# Designing a minibinder against MntR

How can a small protein cover an oily patch while accommodating the charges around it? That was the problem on the transcriptional regulator MntR from Bacteroidota, where a largely helical site mixed aromatic rings and leucines with glutamates and lysines. All structures here, and all gains, losses and ties, were computed rather than measured.

Target sequence: MRTETVENYLKTIYNLSSDNTLVVTNQQLADKLSINPASVTEALRKLHELKYVIYEKSYGTRLTTAGSKLALGIVRRHRIWETYLVKELGFGWDEVHVIAEELEHVQNDKLINKLAEILGNPVYDPHGDPIPDAKGKILKSNFIKLSETKPKGNYKVMGVIDHSTAFLKYLDKHQLIIGATITIKTIEEFDNSIILICQKKDVNISPKAAECIIVQAL

Starting binder: SMSEEQFQGFKKALKVLGKLLDQVEGNEEAVRKAEKIMKIVADVSGNEELYELAEELIEKFRKKRRRQ

Here is the predicted structure of the unmutated complex.
Amino acid sequence: MRTETVENYLKTIYNLSSDNTLVVTNQQLADKLSINPASVTEALRKLHELKYVIYEKSYGTRLTTAGSKLALGIVRRHRIWETYLVKELGFGWDEVHVIAEELEHVQNDKLINKLAEILGNPVYDPHGDPIPDAKGKILKSNFIKLSETKPKGNYKVMGVIDHSTAFLKYLDKHQLIIGATITIKTIEEFDNSIILICQKKDVNISPKAAECIIVQAL
Amino acid sequence: SMSEEQFQGFKKALKVLGKLLDQVEGNEEAVRKAEKIMKIVADVSGNEELYELAEELIEKFRKKRRRQ
Repeated sequence: MRTETVENYLKTIYNLSSDNTLVVTNQQLADKLSINPASVTEALRKLHELKYVIYEKSYGTRLTTAGSKLALGIVRRHRIWETYLVKELGFGWDEVHVIAEELEHVQNDKLINKLAEILGNPVYDPHGDPIPDAKGKILKSNFIKLSETKPKGNYKVMGVIDHSTAFLKYLDKHQLIIGATITIKTIEEFDNSIILICQKKDVNISPKAAECIIVQAL
Repeated sequence: SMSEEQFQGFKKALKVLGKLLDQVEGNEEAVRKAEKIMKIVADVSGNEELYELAEELIEKFRKKRRRQ
């Protein structure tokens, strides 16, 4: 089983498991990786033999401590590369995922640590996702979703969950970028849409979009 | 002492970064930073063949720019 394939599985399980708190089904993995369930079953059996996952046929999959360490290492490499591409090379935050996917499999801690140093040891990537440190530690935060805010509250945009190009361009258009300050004007009772003030303009945010924006109370 | 898989990984990374030079060519600071990171990738690999590849890709890019 190739190292890149192992890494892609472990990163995907980590992302689907919400910090290794949820069991991941074979169907979730097959859907996310766009492969057939039989290939997933074969790969999970091998990852179980390597002691990177706990896999039981009727139960699903969870990362072991060793598997989590590898997954966090890949996540760190991915997020450091995205940050480098945005901050040093001037790419848009909507462009960098595909490029970082090609670069993340170079397993060299010296390289990634040098990139991190150049960037000032960032804690968050261009999307506001936490960057695991060199020991795999992730900083905990008190951030909430925009959908969980209160009327008349003041918040700062800290991150985005949906990284699709269309969504990120929409946020750029409205200046709803990381670091922006917002004030919640109203939460519509009928459909839970949110009218907020950003840079002195009213912006109407759908409930679905509000689930994808991460904020911190001011 | 580098494995074949590691070598191909570094080689792919240098080729990806080399293509990015073309995408940032209108920004001199970005070009300098992309060339710098390619040299860092090659140096960290510790492999002379990869170092030569990095220099080749950078020189190819620089020759293209001089013709424009």

The 68-residue binder met the site with two helices. Helix 1 lay across the target's F91, L103 and V106, and helix 2 across its Y84, L89 and L111. Each trial was made from, and compared with, the parent sequence, meaning the best design up to that point.

## 1. K33I and I37F

K33I and I37F, both in helix 2, made a far poorer predicted binder. Isoleucine gave up lysine's salt bridge to target E88, and the backbone hydrogen bond to target Y84 disappeared too. F37 reached target I118, but binder A34 and V44 each lost a contact. Lost charge, added bulk or both could have been responsible.

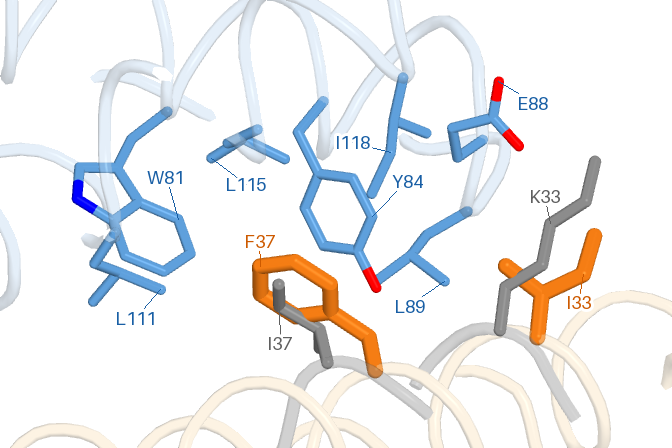
K33I and I37F near target W81, Y84 and E88, with old side chains gray, new ones orange and target residues blue. The close-ups each come from a single predicted structure, whose polar contacts are dashed; the description keeps to bonds found in a majority of the models.

## 2. A34W and I37W

A34W with I37W was predicted to destabilize the complex greatly. The original residues had rested against target L89, W81, Y84 and L115, whereas the variant could not be placed reliably. Two tryptophans may simply have been too large.

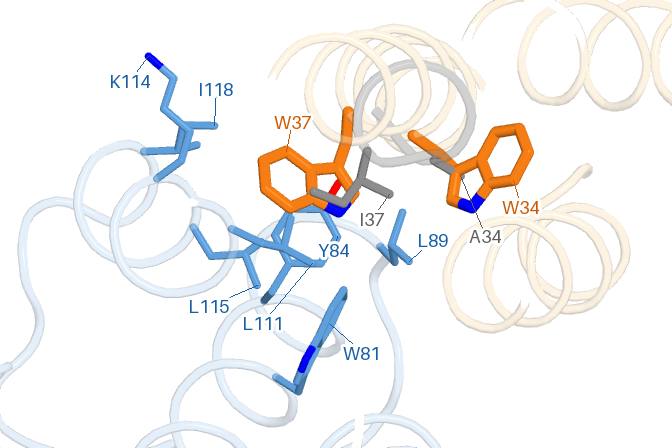
A34W and I37W near target W81, Y84 and L89.

## 3. K19R and V24I

K19R and V24I, in helix 1, gave a better predicted binder. K19 had lacked a steady partner, but arginine formed a salt bridge with target E102. The larger I24 stayed against target F91, and binder I40 gained contact with target K114. Neither substitution was tested alone, and both entered the parent sequence.

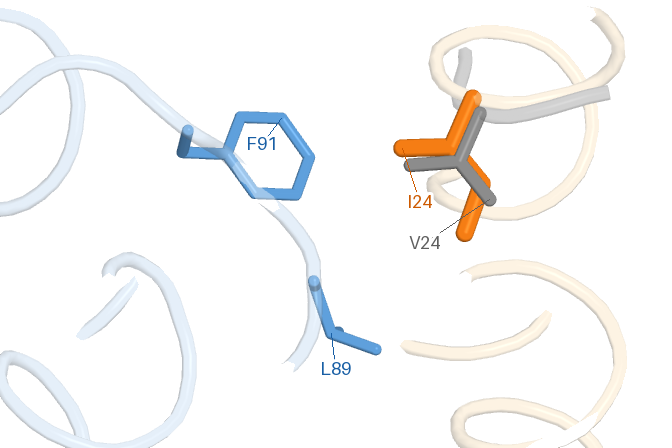
V24I beside target L89 and F91.

## 4. V16N and A30N

With V16N and A30N, the design became a much poorer predicted binder. Valine had nestled against target E102 and L103, which asparagine only grazed. N30 added a hydrogen bond to the backbone of target L89, perhaps too little to repay moving polar amides out of water.

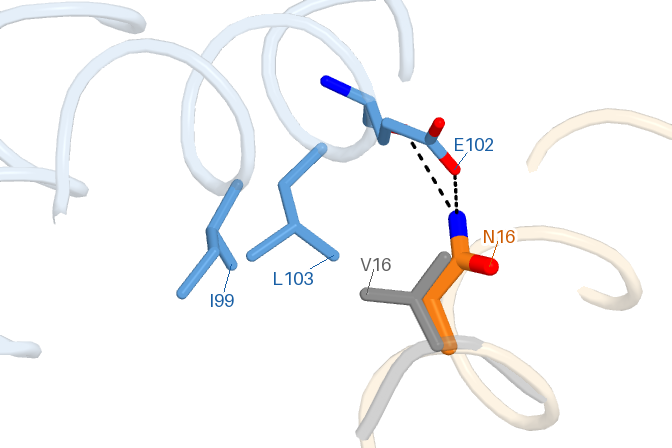
V16N near target I99, E102 and L103.

## 5. K33R and V44A

K33R and V44A were predicted to destabilize the complex. Arginine kept the salt bridge to target E88 and added a hydrogen bond to its backbone. Alanine traded packing against target N108 for a backbone hydrogen bond, while binder I40 left target K114. Thinner packing along helix 2 may have mattered in this parent sequence.

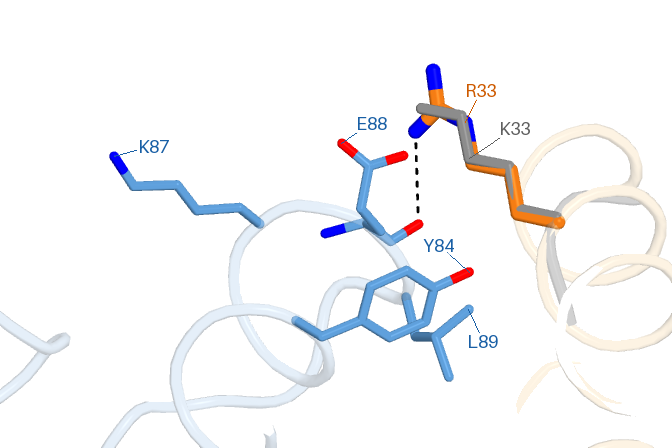
K33R near target Y84, K87 and E88.

## 6. K33M and I40T

K33M plus I40T yielded a far poorer predicted binder. M33 retained the backbone hydrogen bond to target Y84 but had no charge to offer E88, and threonine scarcely reached target K114. Both uncharged replacements of K33 had now fared badly, suggesting that its salt bridge mattered, although each had a companion substitution.

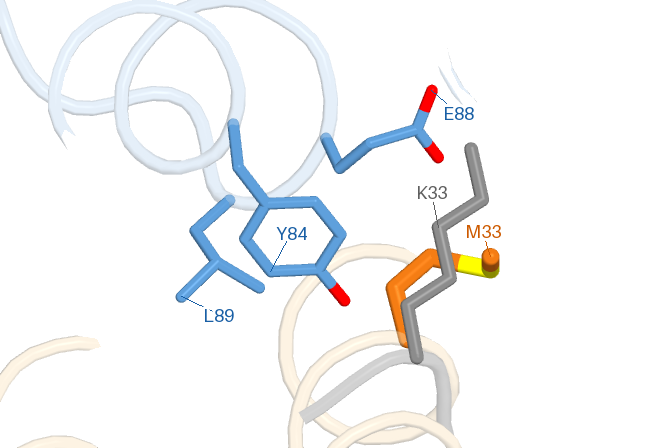
K33M beside target Y84, E88 and L89.

## 7. F10Y and I24F

F10Y and I24F were predicted to destabilize the complex severely. Tyrosine exchanged packing on target N108 for a hydrogen bond. F24 extended from target F91 onto L89, which lost its contacts with binder A30 and A34. The new ring may have displaced helix 2.

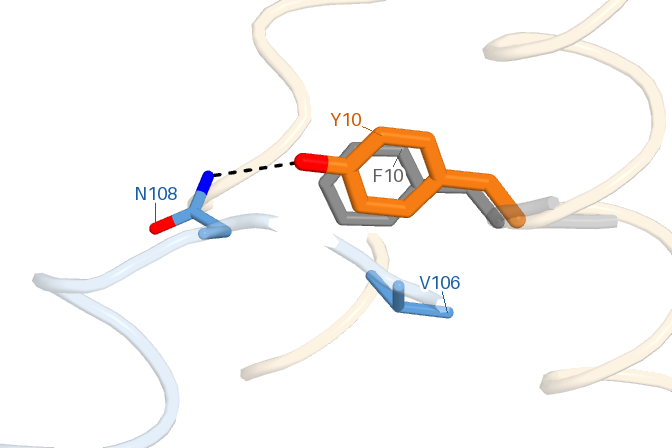
F10Y beside target V106 and N108.

## 8. R19L and A34R

R19L with A34R produced a much poorer predicted binder. Leucine abandoned the salt bridge to target E102. R34 reached target F91 and hydrogen-bonded to the backbone of L89, but binder L17 lost target W81. A long, charged side chain probably suited alanine's oily niche badly.

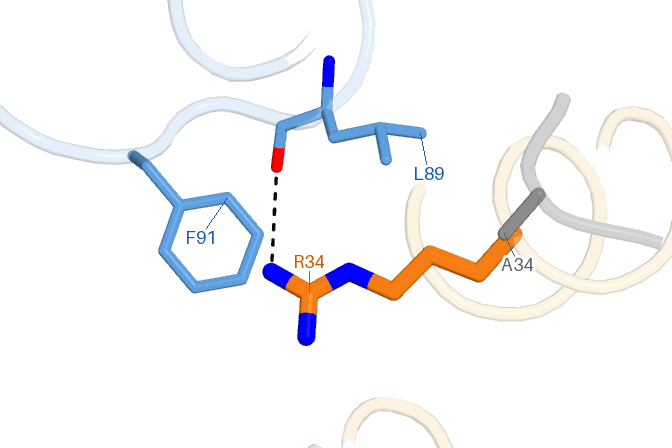
A34R beside target L89 and F91.

## 9. A13M and I37M

A13M and I37M were predicted to stabilize the complex. On helix 1, A13 had only brushed the surface, whereas methionine engaged target W81, L103, V106 and L111. On helix 2, M37 kept target Y84 and L115 and added W81. Flexible, unbranched side chains plausibly fitted well around that ring. Both substitutions joined the parent sequence.

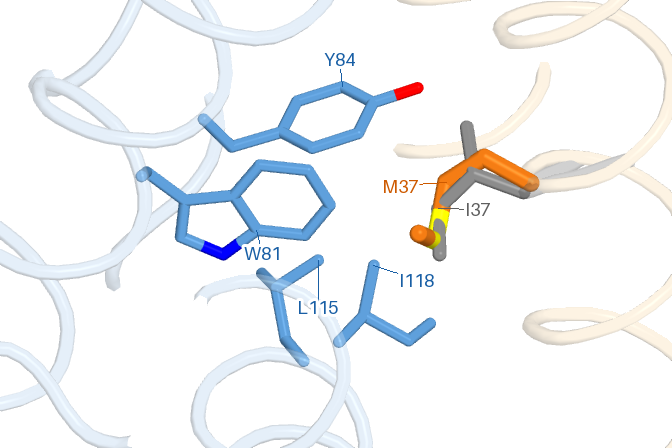
I37M among target W81, Y84, L115 and I118.

## 10. K12R and K33R

K12R and K33R left predicted binding about the same. Binder position 12 went from marginal contact to none that persisted. R33 preserved lysine's links to target Y84 and E88, and its extra hydrogen bond brought no evident benefit.

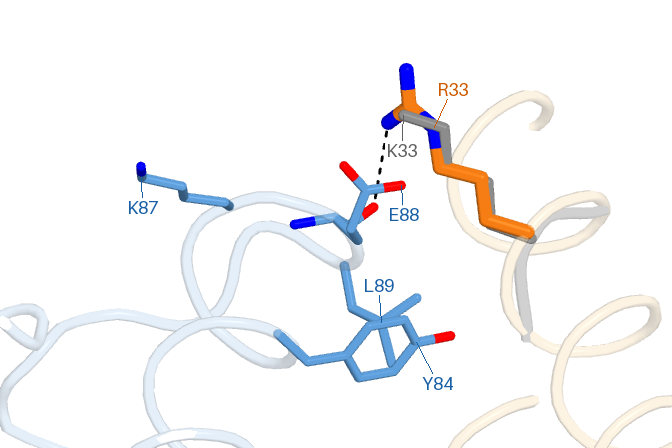
K33R near target Y84, E88 and L89.

## 11. K33R and V44A

K33R and V44A, repeated on the newer parent sequence, were predicted to be roughly neutral. Arginine again paired with target E88, while alanine lost target K110 but kept L111. Since this pair had been harmful in trial 5, the methionines may have made packing at position 44 less important.

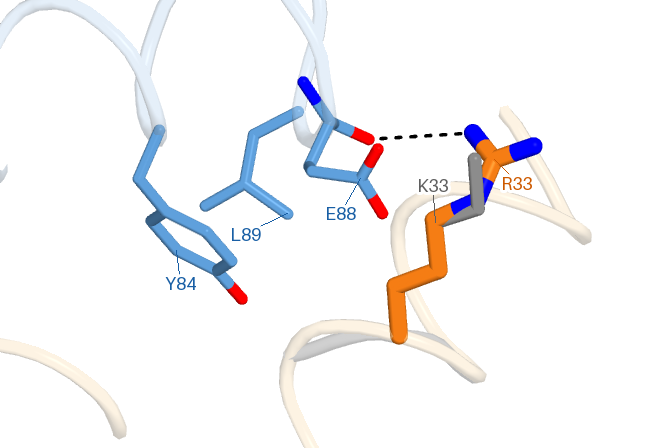
K33R beside target Y84 and E88.

## 12. E5D and V44I

E5D with V44I gave a comparable predicted binder. The shorter aspartate lost the hydrogen bond to target T3. Isoleucine gained target K114, but binder I40 lost it and binder M37 left target W81, so the changes may have offset one another.

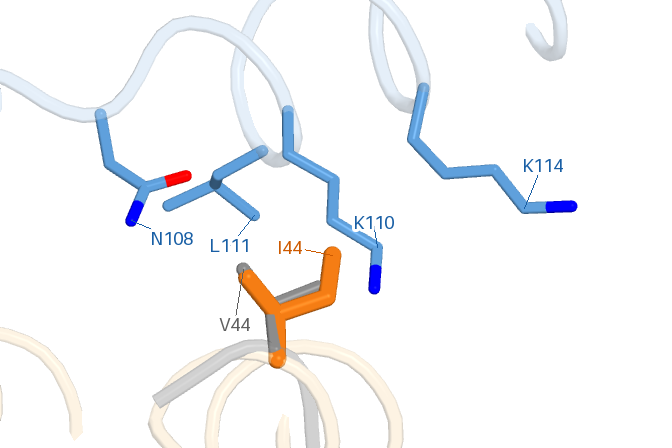
V44I near target K110, L111 and K114.

## 13. E5L and R19K

E5L and R19K hardly altered the predicted stability of the complex. The hydrogen bond to target T3 and the salt bridge to target E102 both vanished. Neither seemed essential here, even though that bridge had accompanied the gain in trial 3.

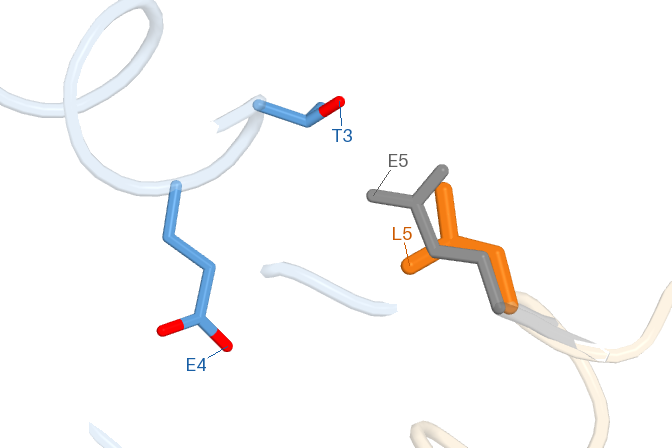
E5L beside target T3 and E4.

## 14. E5R and I40M

E5R and I40M made neither a better nor a poorer predicted binder. Arginine replaced the hydrogen bond to target T3 with packing and formed a salt bridge with target E7. Methionine kept target K114 and added I118. The contacts did not explain why no gain followed.

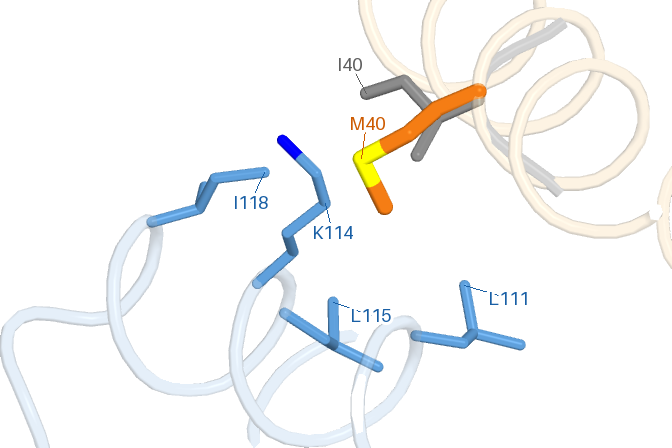
I40M near target K114, L115 and I118.

## 15. E5Y and L17W

E5Y with L17W was a poorer predicted binder. Tyrosine lay against target T3 without the former hydrogen bond. Tryptophan spread beyond target W81 to Y84 and L89, while binder M37 lost W81. Because position 5 had tolerated varied substitutions, crowding at 17 seemed the likelier cause.

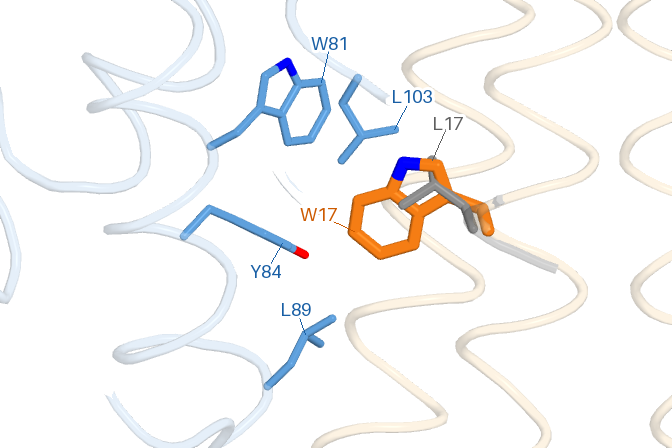
L17W among target W81, Y84, L89 and L103.

## 16. F10Y and K33R

After F10Y and K33R, predicted binding was essentially unchanged. Tyrosine again hydrogen-bonded to target N108, and arginine maintained the bridge to target E88. This pointed toward I24F as the trouble in trial 7, though the parent sequences differed.

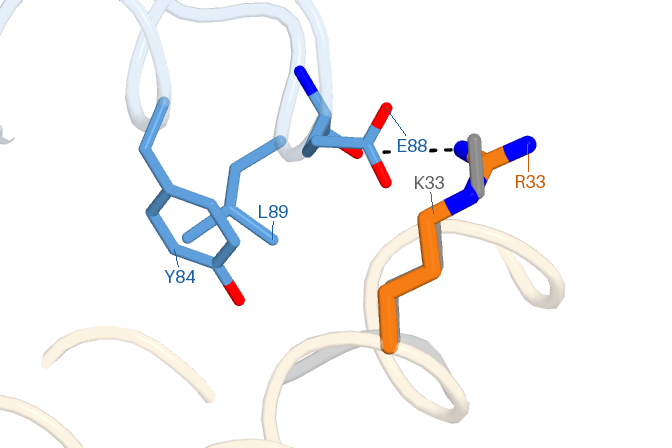
K33R beside target Y84, E88 and L89.

## 17. M13Q and V41T

M13Q and V41T were predicted neither to stabilize nor to destabilize the complex. Glutamine lost target W81 and L111 but kept L103 and V106, and its hydrogen bond to the L103 backbone perhaps compensated. On helix 2, threonine largely relinquished valine's contact with target L111.

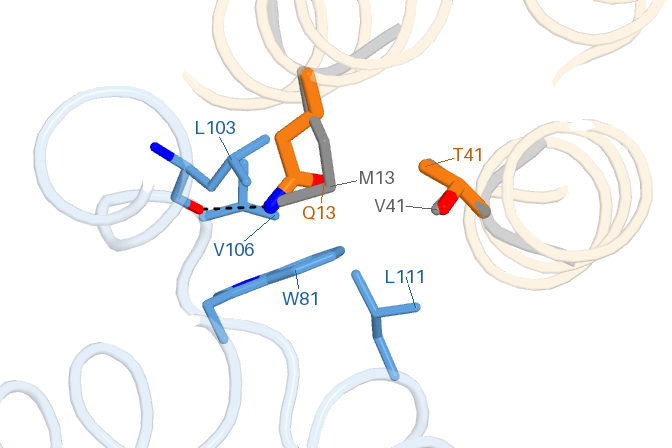
M13Q and V41T near target W81, L103, V106 and L111.

## 18. G9P and F10W

G9P and F10W, early in helix 1, gave a predicted binder on a par with the parent sequence. Proline settled against target V106, which glycine had only skimmed, and tryptophan added target L111 to phenylalanine's contacts. Why the extra packing did not help was unclear.

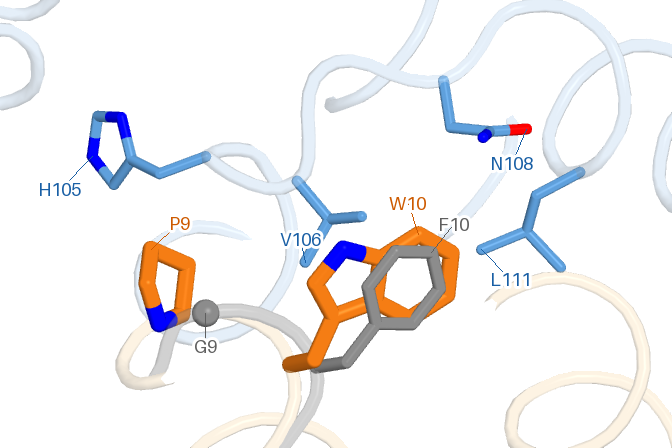
G9P and F10W near target V106, N108 and L111.

## The final design and its lessons

The best design came from trial 9 and carried A13M, K19R, V24I and I37M. It was a far better predicted binder than the starting design, with a confidently modelled interface.

Final binder: SMSEEQFQGFKKMLKVLGRLLDQIEGNEEAVRKAEKMMKIVADVSGNEELYELAEELIEKFRKKRRRQ

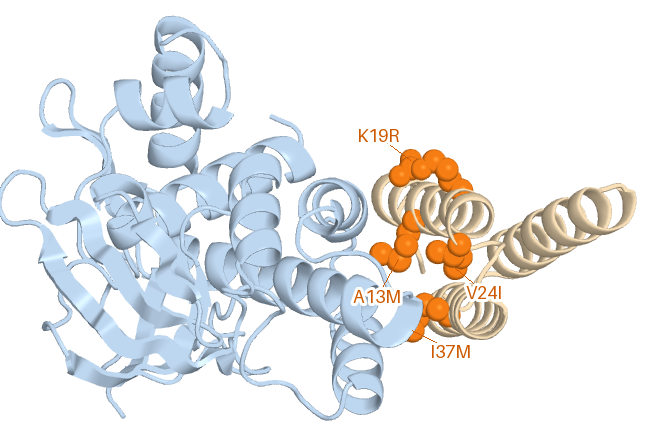
The final complex, with the target pale blue, the binder pale orange and side chains changed from the start as orange spheres.

What did this target want? Because substitutions came in pairs, individual preferences remained inferences. The predictions favored a nonpolar core, with binder M13, L17 and M37 around target W81, although glutamine was tolerated at 13. Binder V16, L20 and I24 extended that aliphatic surface over target L103, I99 and F91. They also favored small residues at binder positions 30 and 34, facing target L89, and lysine or arginine at 33, facing target E88.

Binder positions 5, 10, 19 and 44 were more forgiving once the methionines were present. The predictions argued against removing the charge at 33, placing asparagines at 16 and 30, or introducing bulky side chains at 34 and aromatic rings at 17, 24 or 37.